The target was a GPP34 family phosphoprotein from Eubacteriales.

Target sequence: MAKELSMTEKYALLMLYGGGNRTDFMACQSTAGIVLGGLFELLQSKHIFVGRGNKLMTDRKTGSVNEWQATLYDNICGHSAKSIQGWLEYYCFSATYKSIRPVVDDVLNTLAHKGYISIRWRRGLFRKKRSVAINTAQSASIIDGFVTGVQDGQDNDEIIFCAEMLLLADVFKSYFPMGKRWAIKSTLNDYKHSSMWKMMEPYADAVRSFNYQNTVYTGASQ

Starting nanobody (VHH) sequence: QVQLQESGGGLVQAGGSLRLSCAASGSNASIYAMGWYRQAPGKEREFVAGISTSGSTAYADSVKGRFTISRDNDTVYLQMNSLKPEDTAVYYCAAVGRRNAKSFGTFYYWGQGTQVTVSS

The two are predicted to dock like this:
């Protein structure tokens, strides 16, 4: 029996489907949706909150997190406090992407446990390689619901989040032909007034403008 | 209501150039992008090029590198170079608004069309 997917899990599934079965989340633009979605869902579930200095805090009294959030939550609990921008820089503006990989693995493993994907490990020349296959029958309602929601222009936080993050990752083109895509981008760009996306938009803009070759870990603290 | 007036179509030999124009008038405040579609006889209308109010452009693969879309206020231009016989079609100006204030769903306004014929 299939279990309900969160917004971040849906984003990851849409990335895997649209970007091909071998999407590895090795670019700032592709990992940003995992980080931002994960942080905002932890805020919504009250496992974390914004404290002094706009830093993300936890009181550790809220119940267990979902499996797909486990590493992200543990990292927030185990590091010195950071703002949302600070976590974005830590995970996405890193030259190595070393810290984000376990967070991505949690999301992919839960998709596999829920039956949306299968993961196979193969021996590579220097390390194990992950191969992902999407269960298209299981995933069809999620994919069709996203496509329909975008075509209808639904005022839905999940639809807007997934569309905007897929545009950022250059995967949105896999879902819509050019004739629809240019028009959707134009009206979506004007319409982004949902309270959730409005809060996320500055961070997505920081990712869009990021040039890590010139940044030298200074971040976008302005 | 938005009105769109196309001009610049005509007959040209393969390899030649044409410049299409589309002037928008009326309730322009709700227009977020303008562009061009084309329709050859017996075929469905297909996207050619578009430009948003922010200046972002998009092109169909079949015209990329040959066609350039640009905007000057409420007028949109399509410069068509290296024309091929398969570019022969009626070219329609399109303007994109929102279906309603509570969604980002698209709504199209269309011009009357202008014929482009490319002889071999």

All structures and binding effects described here were computed, and none was measured.

## Variant 1: p.Phe104Met

The starting nanobody served as the first working design. Its CDR3 residue Phe104 lay against the target's Val150, Gly153, Ile160, Thr187, Leu188 and Tyr191, with backbone hydrogen bonds to Gly153 and Thr187. Compared with the working design, p.Phe104Met gave far weaker predicted binding and was dropped. The variant could not be placed reliably on the target. Methionine is hydrophobic too, but its flexible chain probably filled this largely nonpolar pocket less well than a flat, rigid ring.

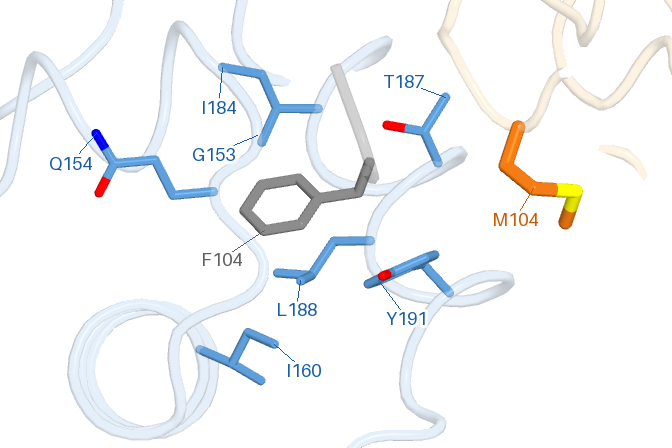
Binder mutation p.Phe104Met overlaid on the earlier pose, with the old side chain gray, the new one orange, and target residues including Ile160, Leu188 and Tyr191 blue. Here and below, any dashes link polar atoms that lie close in one sampled model; a bond that most other predictions lack is treated as absent in the text.

## Variant 2: p.Arg99Asn

Arg99 in CDR3 only grazed the target's Gln151 and Asp152. Owing to p.Arg99Asn, the predicted complex weakened greatly, so arginine stayed. No dependable binding geometry emerged. Such light contacts hardly explained the loss, although arginine's reach and positive charge may have mattered near the acidic Asp152.

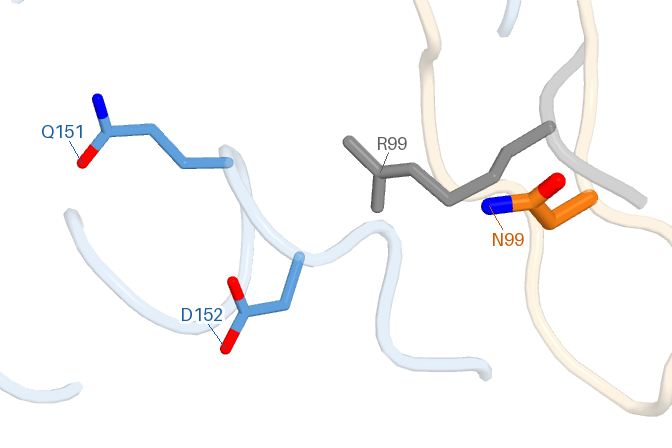
Binder mutation p.Arg99Asn beside target Gln151 and Asp152.

## Variant 3: p.Ala101Leu

Ala101 in CDR3 made only marginal contact with the target's Tyr191. In this binder, p.Ala101Leu sharply reduced predicted binding and was discarded. The bound arrangement became uncertain, and the old contact offered no clear explanation.

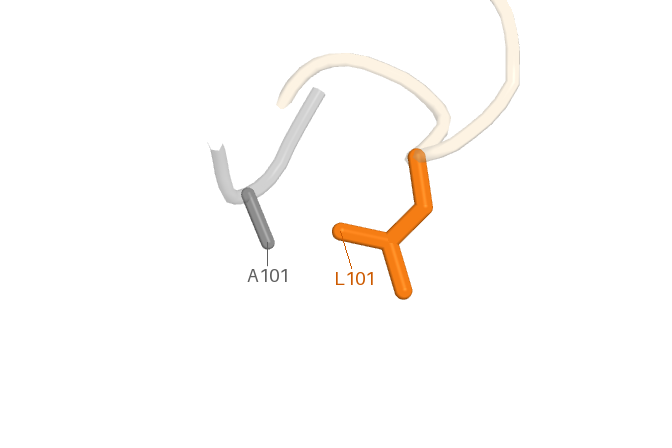
Binder mutation p.Ala101Leu on the earlier pose, with no target residue near enough to draw.

## Variant 4: p.Lys102Trp

Lys102 in CDR3 hydrogen-bonded to the target's Tyr191 through its backbone. Modeling suggested that p.Lys102Trp greatly loosened binding relative to the working design, so lysine remained. The variant had no well-defined placement. A backbone bond needs no particular side chain, so the bulky indole may have acted indirectly, by disturbing the loop.

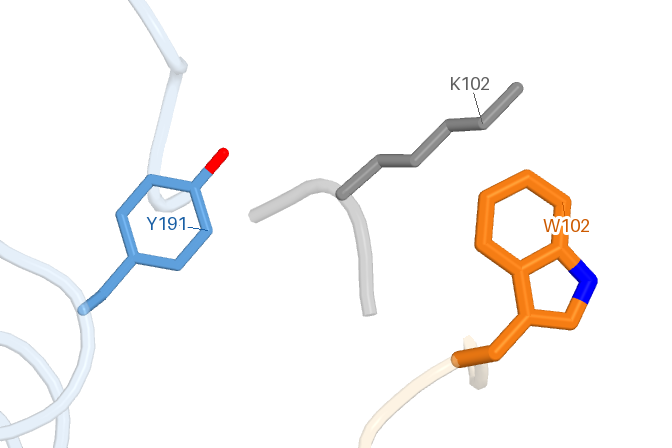
Binder mutation p.Lys102Trp on the earlier pose, beside target Tyr191.

## Variant 5: p.Thr106Arg

Thr106 in CDR3 rested on Ala183, Ile184 and Thr187 of a target helix. In the p.Thr106Arg variant, the predicted interaction was severely weakened, and the mutation was set aside. No credible complex was obtained. A long, charged side chain probably could not fit where the compact threonine had met the helix.

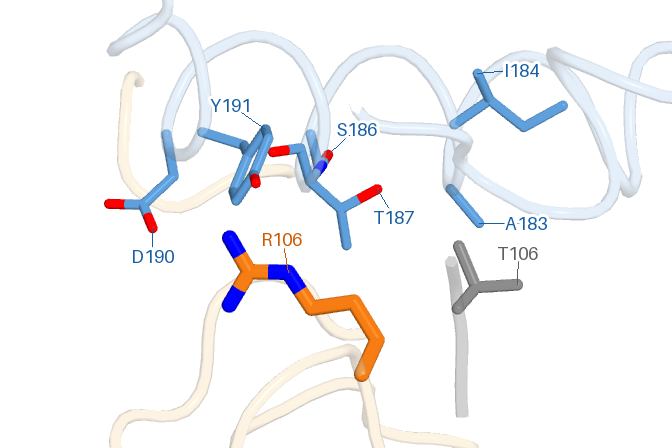
Binder mutation p.Thr106Arg on the earlier pose, near target Ala183, Ile184 and Thr187.

## Variant 6: p.Tyr32Arg/p.Ala58Met/p.Val96Trp/p.Ala101Met

Tyr32 in CDR1 contacted the target's Ser186 and hydrogen-bonded to its Asp190. Ala58 in CDR2 and Val96 in CDR3 both leaned on target Trp182, with Val96 also reaching Ala183, while binder Ala101 brushed target Tyr191. Against the working design, the combination was predicted to bind far more weakly and was rejected. Its contacts could not be established. Crowding around Trp182 was plausible, but no single mutation could be blamed.

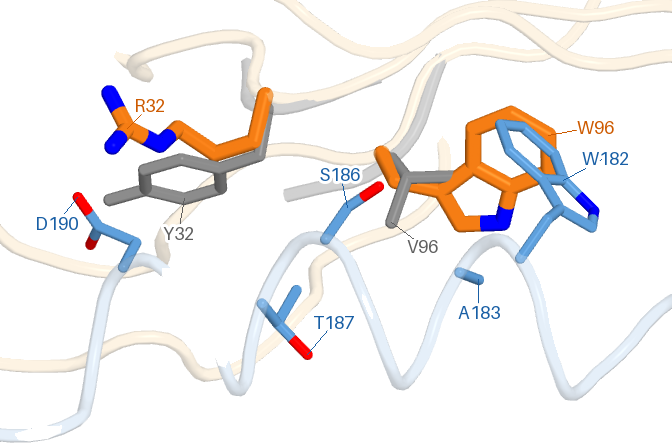
Binder mutations p.Tyr32Arg/p.Val96Trp on the earlier pose, near target Trp182, Ala183, Ser186 and Asp190.

## Variant 7: p.Ala58Glu

Ala58 in CDR2 offered just a methyl group to the target's Trp182. With p.Ala58Glu, the predicted complex strengthened, and this variant became the working design. Glu58 kept the Trp182 contact and formed a salt bridge with target Lys185. Elsewhere, binder Arg99 gained a hydrogen bond to the backbone of target Gln151. Glutamate probably suited the site because its methylene groups could lie against the ring while its carboxylate reached a positive charge.

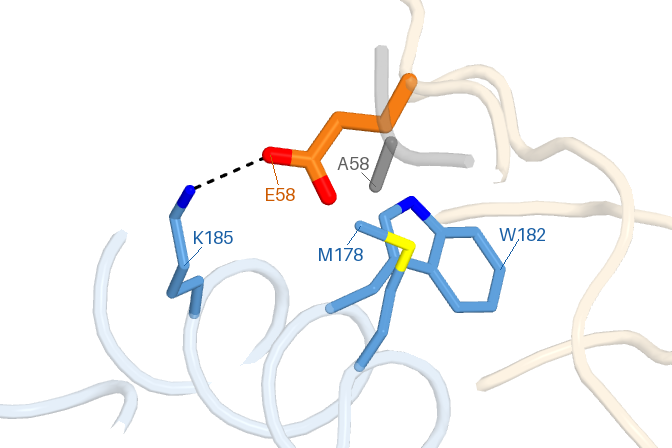
Binder mutation p.Ala58Glu with target Met178, Trp182 and Lys185.

## Variant 8: p.Glu58Leu/p.Val96Asp/p.Ser103Thr/p.Phe104Leu

The binder's Glu58 engaged target Trp182 and Lys185. In CDR3, Val96 met target Trp182 and Ala183, Ser103 skimmed target Asp152, Gly153 and Tyr191, and Phe104 filled its pocket. Together, the mutations drastically reduced predicted binding, and none was kept. The nanobody found no convincing position. Losing the salt bridge, putting a charge against a nonpolar surface and removing the aromatic ring could each have contributed.

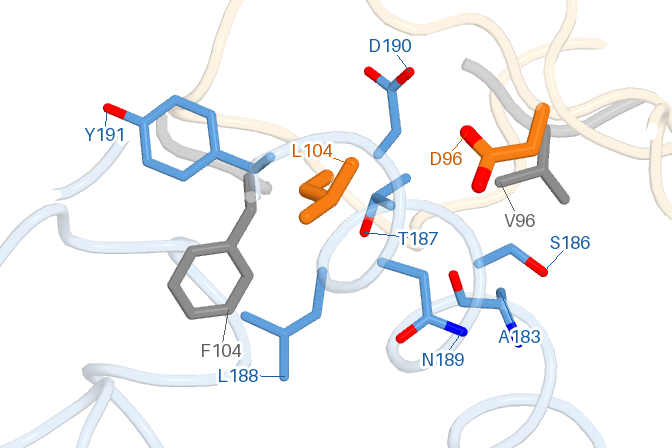
Binder mutations p.Val96Asp/p.Phe104Leu on the earlier pose, near target Ala183, Thr187, Leu188 and Tyr191.

## Variant 9: p.Ala29Ser/p.Glu58Ala/p.Gly105Ala/p.Tyr108Glu

Ala29 in CDR1 had no consistent target contact, whereas Glu58 paired with target Lys185. In CDR3, Gly105 lightly touched the target's Gln151 to Gly153 stretch, and Tyr108 lay on target Ala183 and hydrogen-bonded to the backbone of Gly179. The model suggested that this set loosened binding greatly, so the working design stood. No trustworthy geometry resulted. Undoing the favorable Glu58 probably cost something, but its share could not be separated from the others.

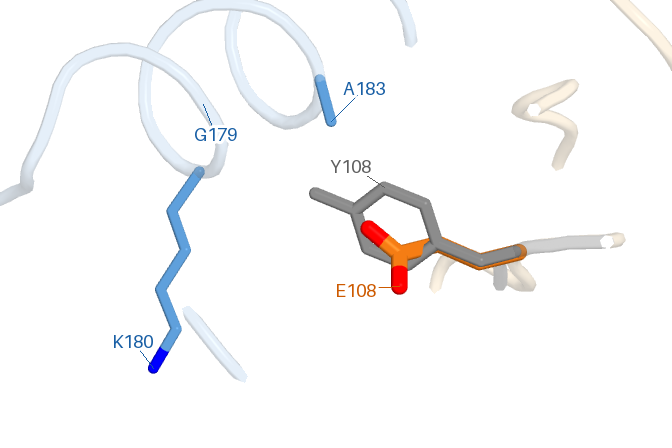
Binder mutation p.Tyr108Glu on the earlier pose, near target Gly179, Lys180 and Ala183.

## Variant 10: p.Gly50Asp/p.Ile51Phe/p.Arg99Asn/p.Gly105Thr

Gly50 and Ile51 in CDR2 sat at the edge of target Trp182. In CDR3, Arg99 bonded to the backbone of target Gln151, and Gly105 grazed the same stretch. In this variant, the predicted interaction was much weakened, and the set was abandoned. The binding mode was unresolved. Since p.Arg99Asn had been damaging alone, it may have been enough to cause the loss.

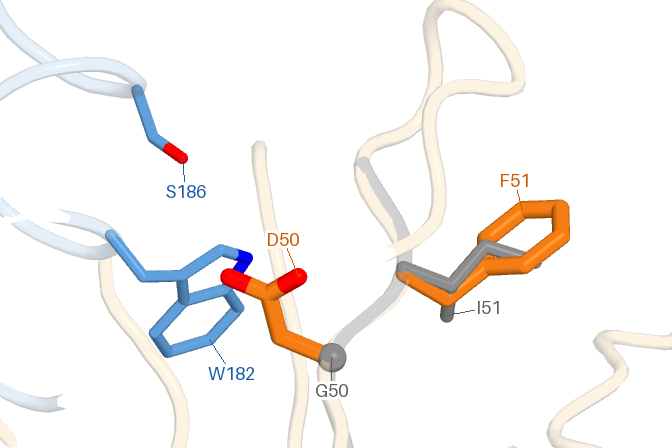
Binder mutations p.Gly50Asp/p.Ile51Phe on the earlier pose, near target Trp182 and Ser186.

## Variant 11: p.Arg99Ser

Arg99 in CDR3, hydrogen-bonded to the backbone of target Gln151, was now changed alone. Relative to the working design, p.Arg99Ser gave far weaker computed binding and was not retained. The variant could not be positioned with any certainty. Serine and asparagine are both polar but short and neutral, which suggested that length, positive charge or both mattered here.

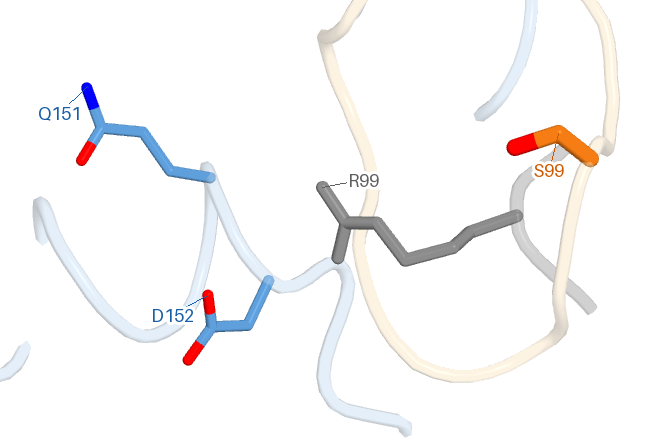
Binder mutation p.Arg99Ser on the earlier pose, beside target Gln151 and Asp152.

## Variant 12: p.Ala33Trp

Ala33 in CDR1 sat directly against the target's Trp182. Owing to p.Ala33Trp, the modeled complex weakened severely, and alanine stayed. No reliable interface emerged. The small alanine probably left room for the target's indole, and a second indole would have competed for that space.

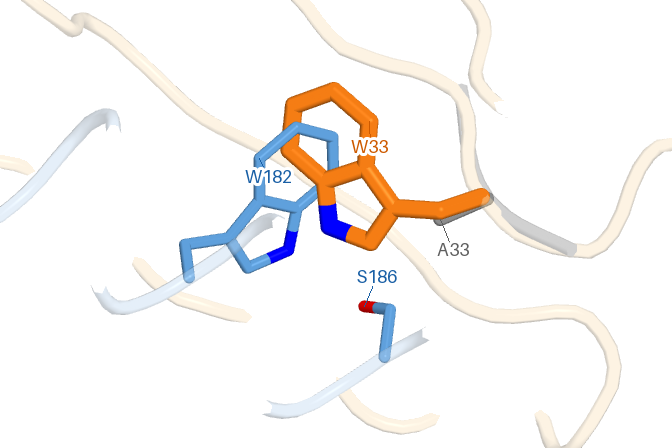
Binder mutation p.Ala33Trp on the earlier pose, near target Trp182 and Ser186.

## Variant 13: p.Tyr32Ala

In the working design, Tyr32 in CDR1 lay against the target's Asp190 and hydrogen-bonded to it. In this binder, p.Tyr32Ala greatly boosted predicted binding, and it joined p.Ala58Glu in the working design.

Ala32 nestled against target Ser186, Thr187 and Asp190. The binder's Glu58 gained contact with target Met178, and its Arg98 added packing to an existing salt bridge with Asp190. Removing the ring may have let the helix settle closer, outweighing the lost hydrogen bond. Binder Arg99 also lost its bond to target Gln151, so that bond alone was unlikely to explain the preference for arginine.

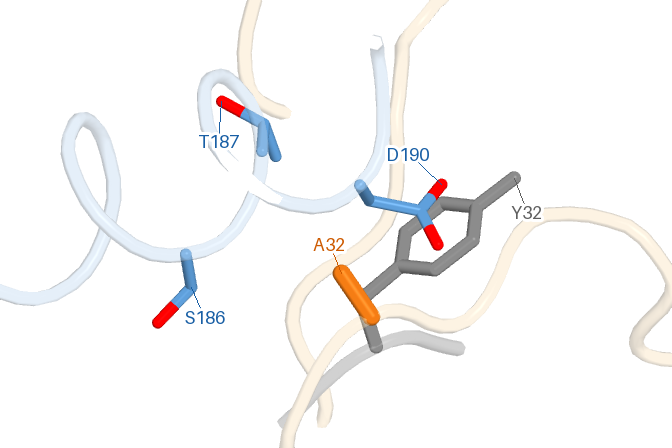
Binder mutation p.Tyr32Ala with target Ser186, Thr187 and Asp190.

## Variant 14: p.Glu58Thr/p.Arg98Lys/p.Gly105Ile/p.Tyr108Asn

Binder Glu58 contacted target Met178, Trp182 and Lys185. In CDR3, Arg98 paired with target Asp190 and lay along Thr187 and Tyr191, Gly105 skirted target Gln151 to Gly153, and Tyr108 met target Gly179 and Ala183. Modeling indicated that the combination loosened binding greatly, and it was discarded. Its placement was too uncertain to interpret. Lysine preserves charge but lacks arginine's flat guanidinium group, and isoleucine adds branched bulk, though neither effect was isolated.

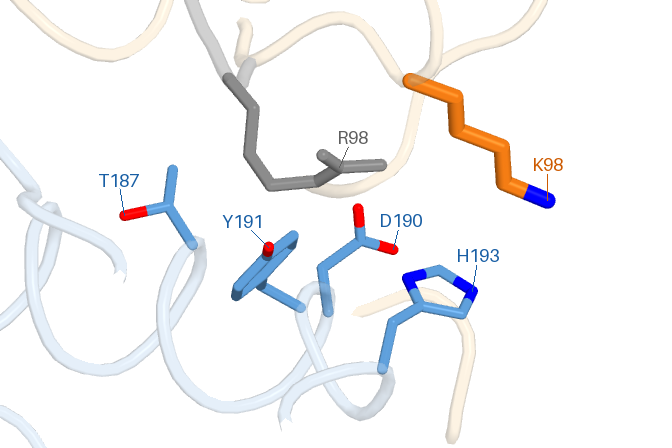
Binder mutation p.Arg98Lys on the earlier pose, near target Thr187, Asp190, Tyr191 and His193.

## Variant 15: p.Ala101Pro/p.Gly105Ala/p.Thr106Pro/p.Tyr108Val

All these mutations fell in CDR3. Ala101 brushed target Tyr191, and Gly105 brushed target Gln151 to Gly153. Thr106 rested on target Ala183, Ile184 and Thr187, while Tyr108 touched Ala183 and bonded to the backbone of target Gly179. In this variant, the predicted interaction was strengthened, and the whole set entered the working design.

Pro101 lightly touched target Tyr191 and His193, Ala105 settled against target Asp152, and Pro106 kept the Ala183 and Ile184 contacts. Val108 had no persistent partner. Binder Ser103 gained hydrogen bonds to the backbone of Asp152 and Gly153, although Arg98 lost its packing with target Asp190, as did Phe104 with Thr187. Adding prolines and replacing a glycine both restrict a backbone, so the loop may have been held nearer its bound shape. The credit belonged to the set as a whole.

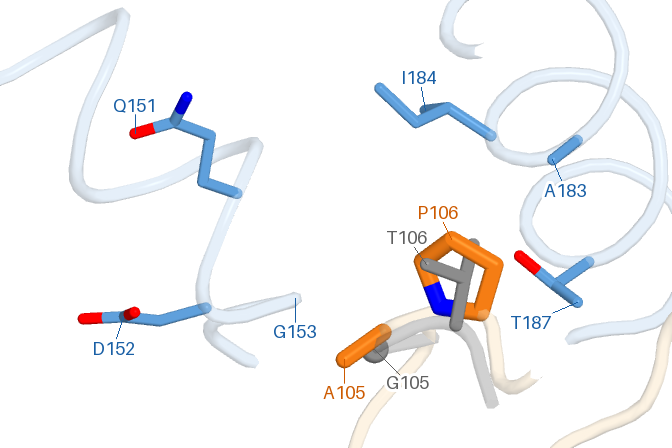
Binder mutations p.Gly105Ala/p.Thr106Pro with target residues including Asp152, Gly153, Ala183 and Ile184.

## Variant 16: p.Gly50Asn

Gly50 in CDR2 made only glancing contact with the target's Trp182. Compared with the working design, p.Gly50Asn gave far weaker predicted binding, so glycine remained. Asn50 made no stable target contact, binder Ala33 lost its contact with Trp182, and binder Phe104 lost target Ile160. Glycine may have provided clearance, with an added side chain pushing the partners out of alignment.

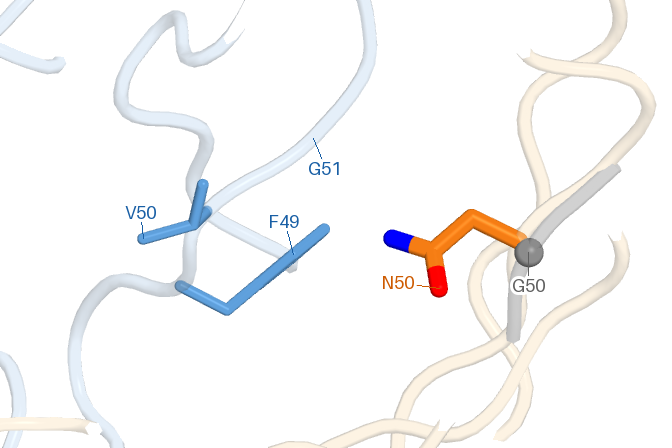
Binder mutation p.Gly50Asn, with the old binder laid onto the new pose and the target's own Phe49, Val50 and Gly51 drawn.

## Variant 17: p.Lys102Asn

Lys102 in CDR3 still held the target's Tyr191 through a backbone hydrogen bond. With p.Lys102Asn, the predicted complex stayed about as strong as before, and the working design kept lysine. Asn102 made the same bond. The positive charge therefore seemed dispensable, and the earlier loss with tryptophan more likely reflected its bulk or hydrophobicity.

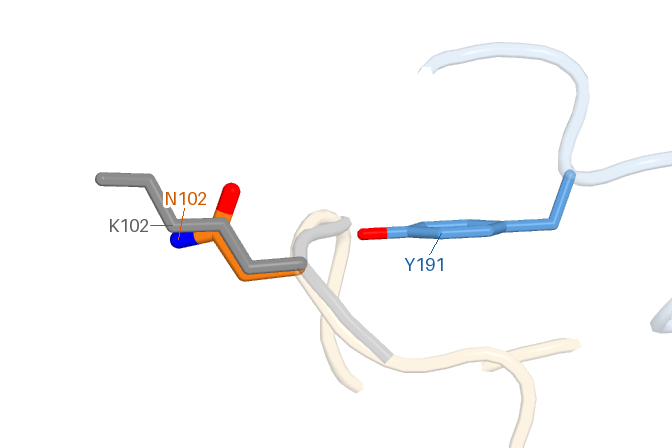
Binder mutation p.Lys102Asn beside target Tyr191.

## The resulting design

The best design overall was variant 15, which carried p.Tyr32Ala/p.Ala58Glu/p.Ala101Pro/p.Gly105Ala/p.Thr106Pro/p.Tyr108Val. It was predicted to bind far better than the starting nanobody, and its interface was modeled with confidence.

Final sequence: QVQLQESGGGLVQAGGSLRLSCAASGSNASIAAMGWYRQAPGKEREFVAGISTSGSTEYADSVKGRFTISRDNDTVYLQMNSLKPEDTAVYYCAAVGRRNPKSFAPFVYWGQGTQVTVSS

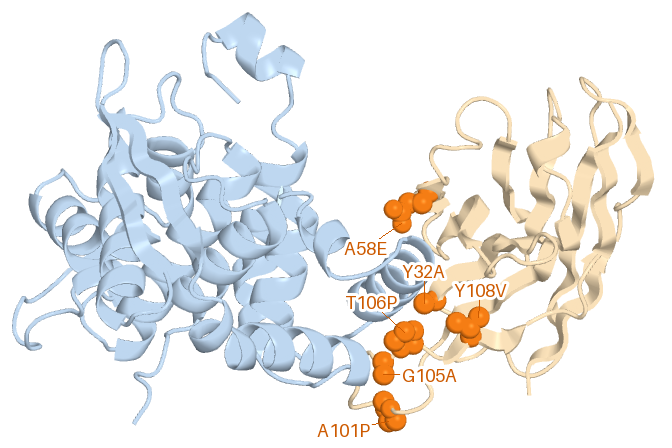
The whole final complex, with the target pale blue, the binder pale orange and side chains that differ from the start as orange spheres.

## What the target wanted from a binder

The predictions favored a binder built around two hydrophobic sites. At one, binder Phe104 placed an aromatic ring among target Val150, Ile160, Ile184, Leu188 and Tyr191. At the other, the target's Trp182 was cradled by the binder's Ala33, Val96, Glu58 and framework residues Tyr37 and Phe47, with Gly50 apparently leaving room. Glutamate was preferred to alanine at position 58, although its salt bridge to target Lys185 was not evident in the final model.

Along the target helix, the predictions favored a small residue at binder position 32 and retained Arg98 opposite target Asp190. In the rest of CDR3, they favored Arg99 despite its sparse contacts, and Pro101, Ala105, Pro106 and Val108 as a group, with Ser103 bonding to the target backbone. Position 102 accepted either lysine or asparagine.

The changes to avoid, by these predictions, were methionine in place of Phe104, short neutral residues at 99, asparagine at 50, and large side chains such as tryptophan at 33 or 102, leucine at 101 and arginine at 106. This target appeared to reward a close fit of compact residues around the aromatic anchors more than added bulk.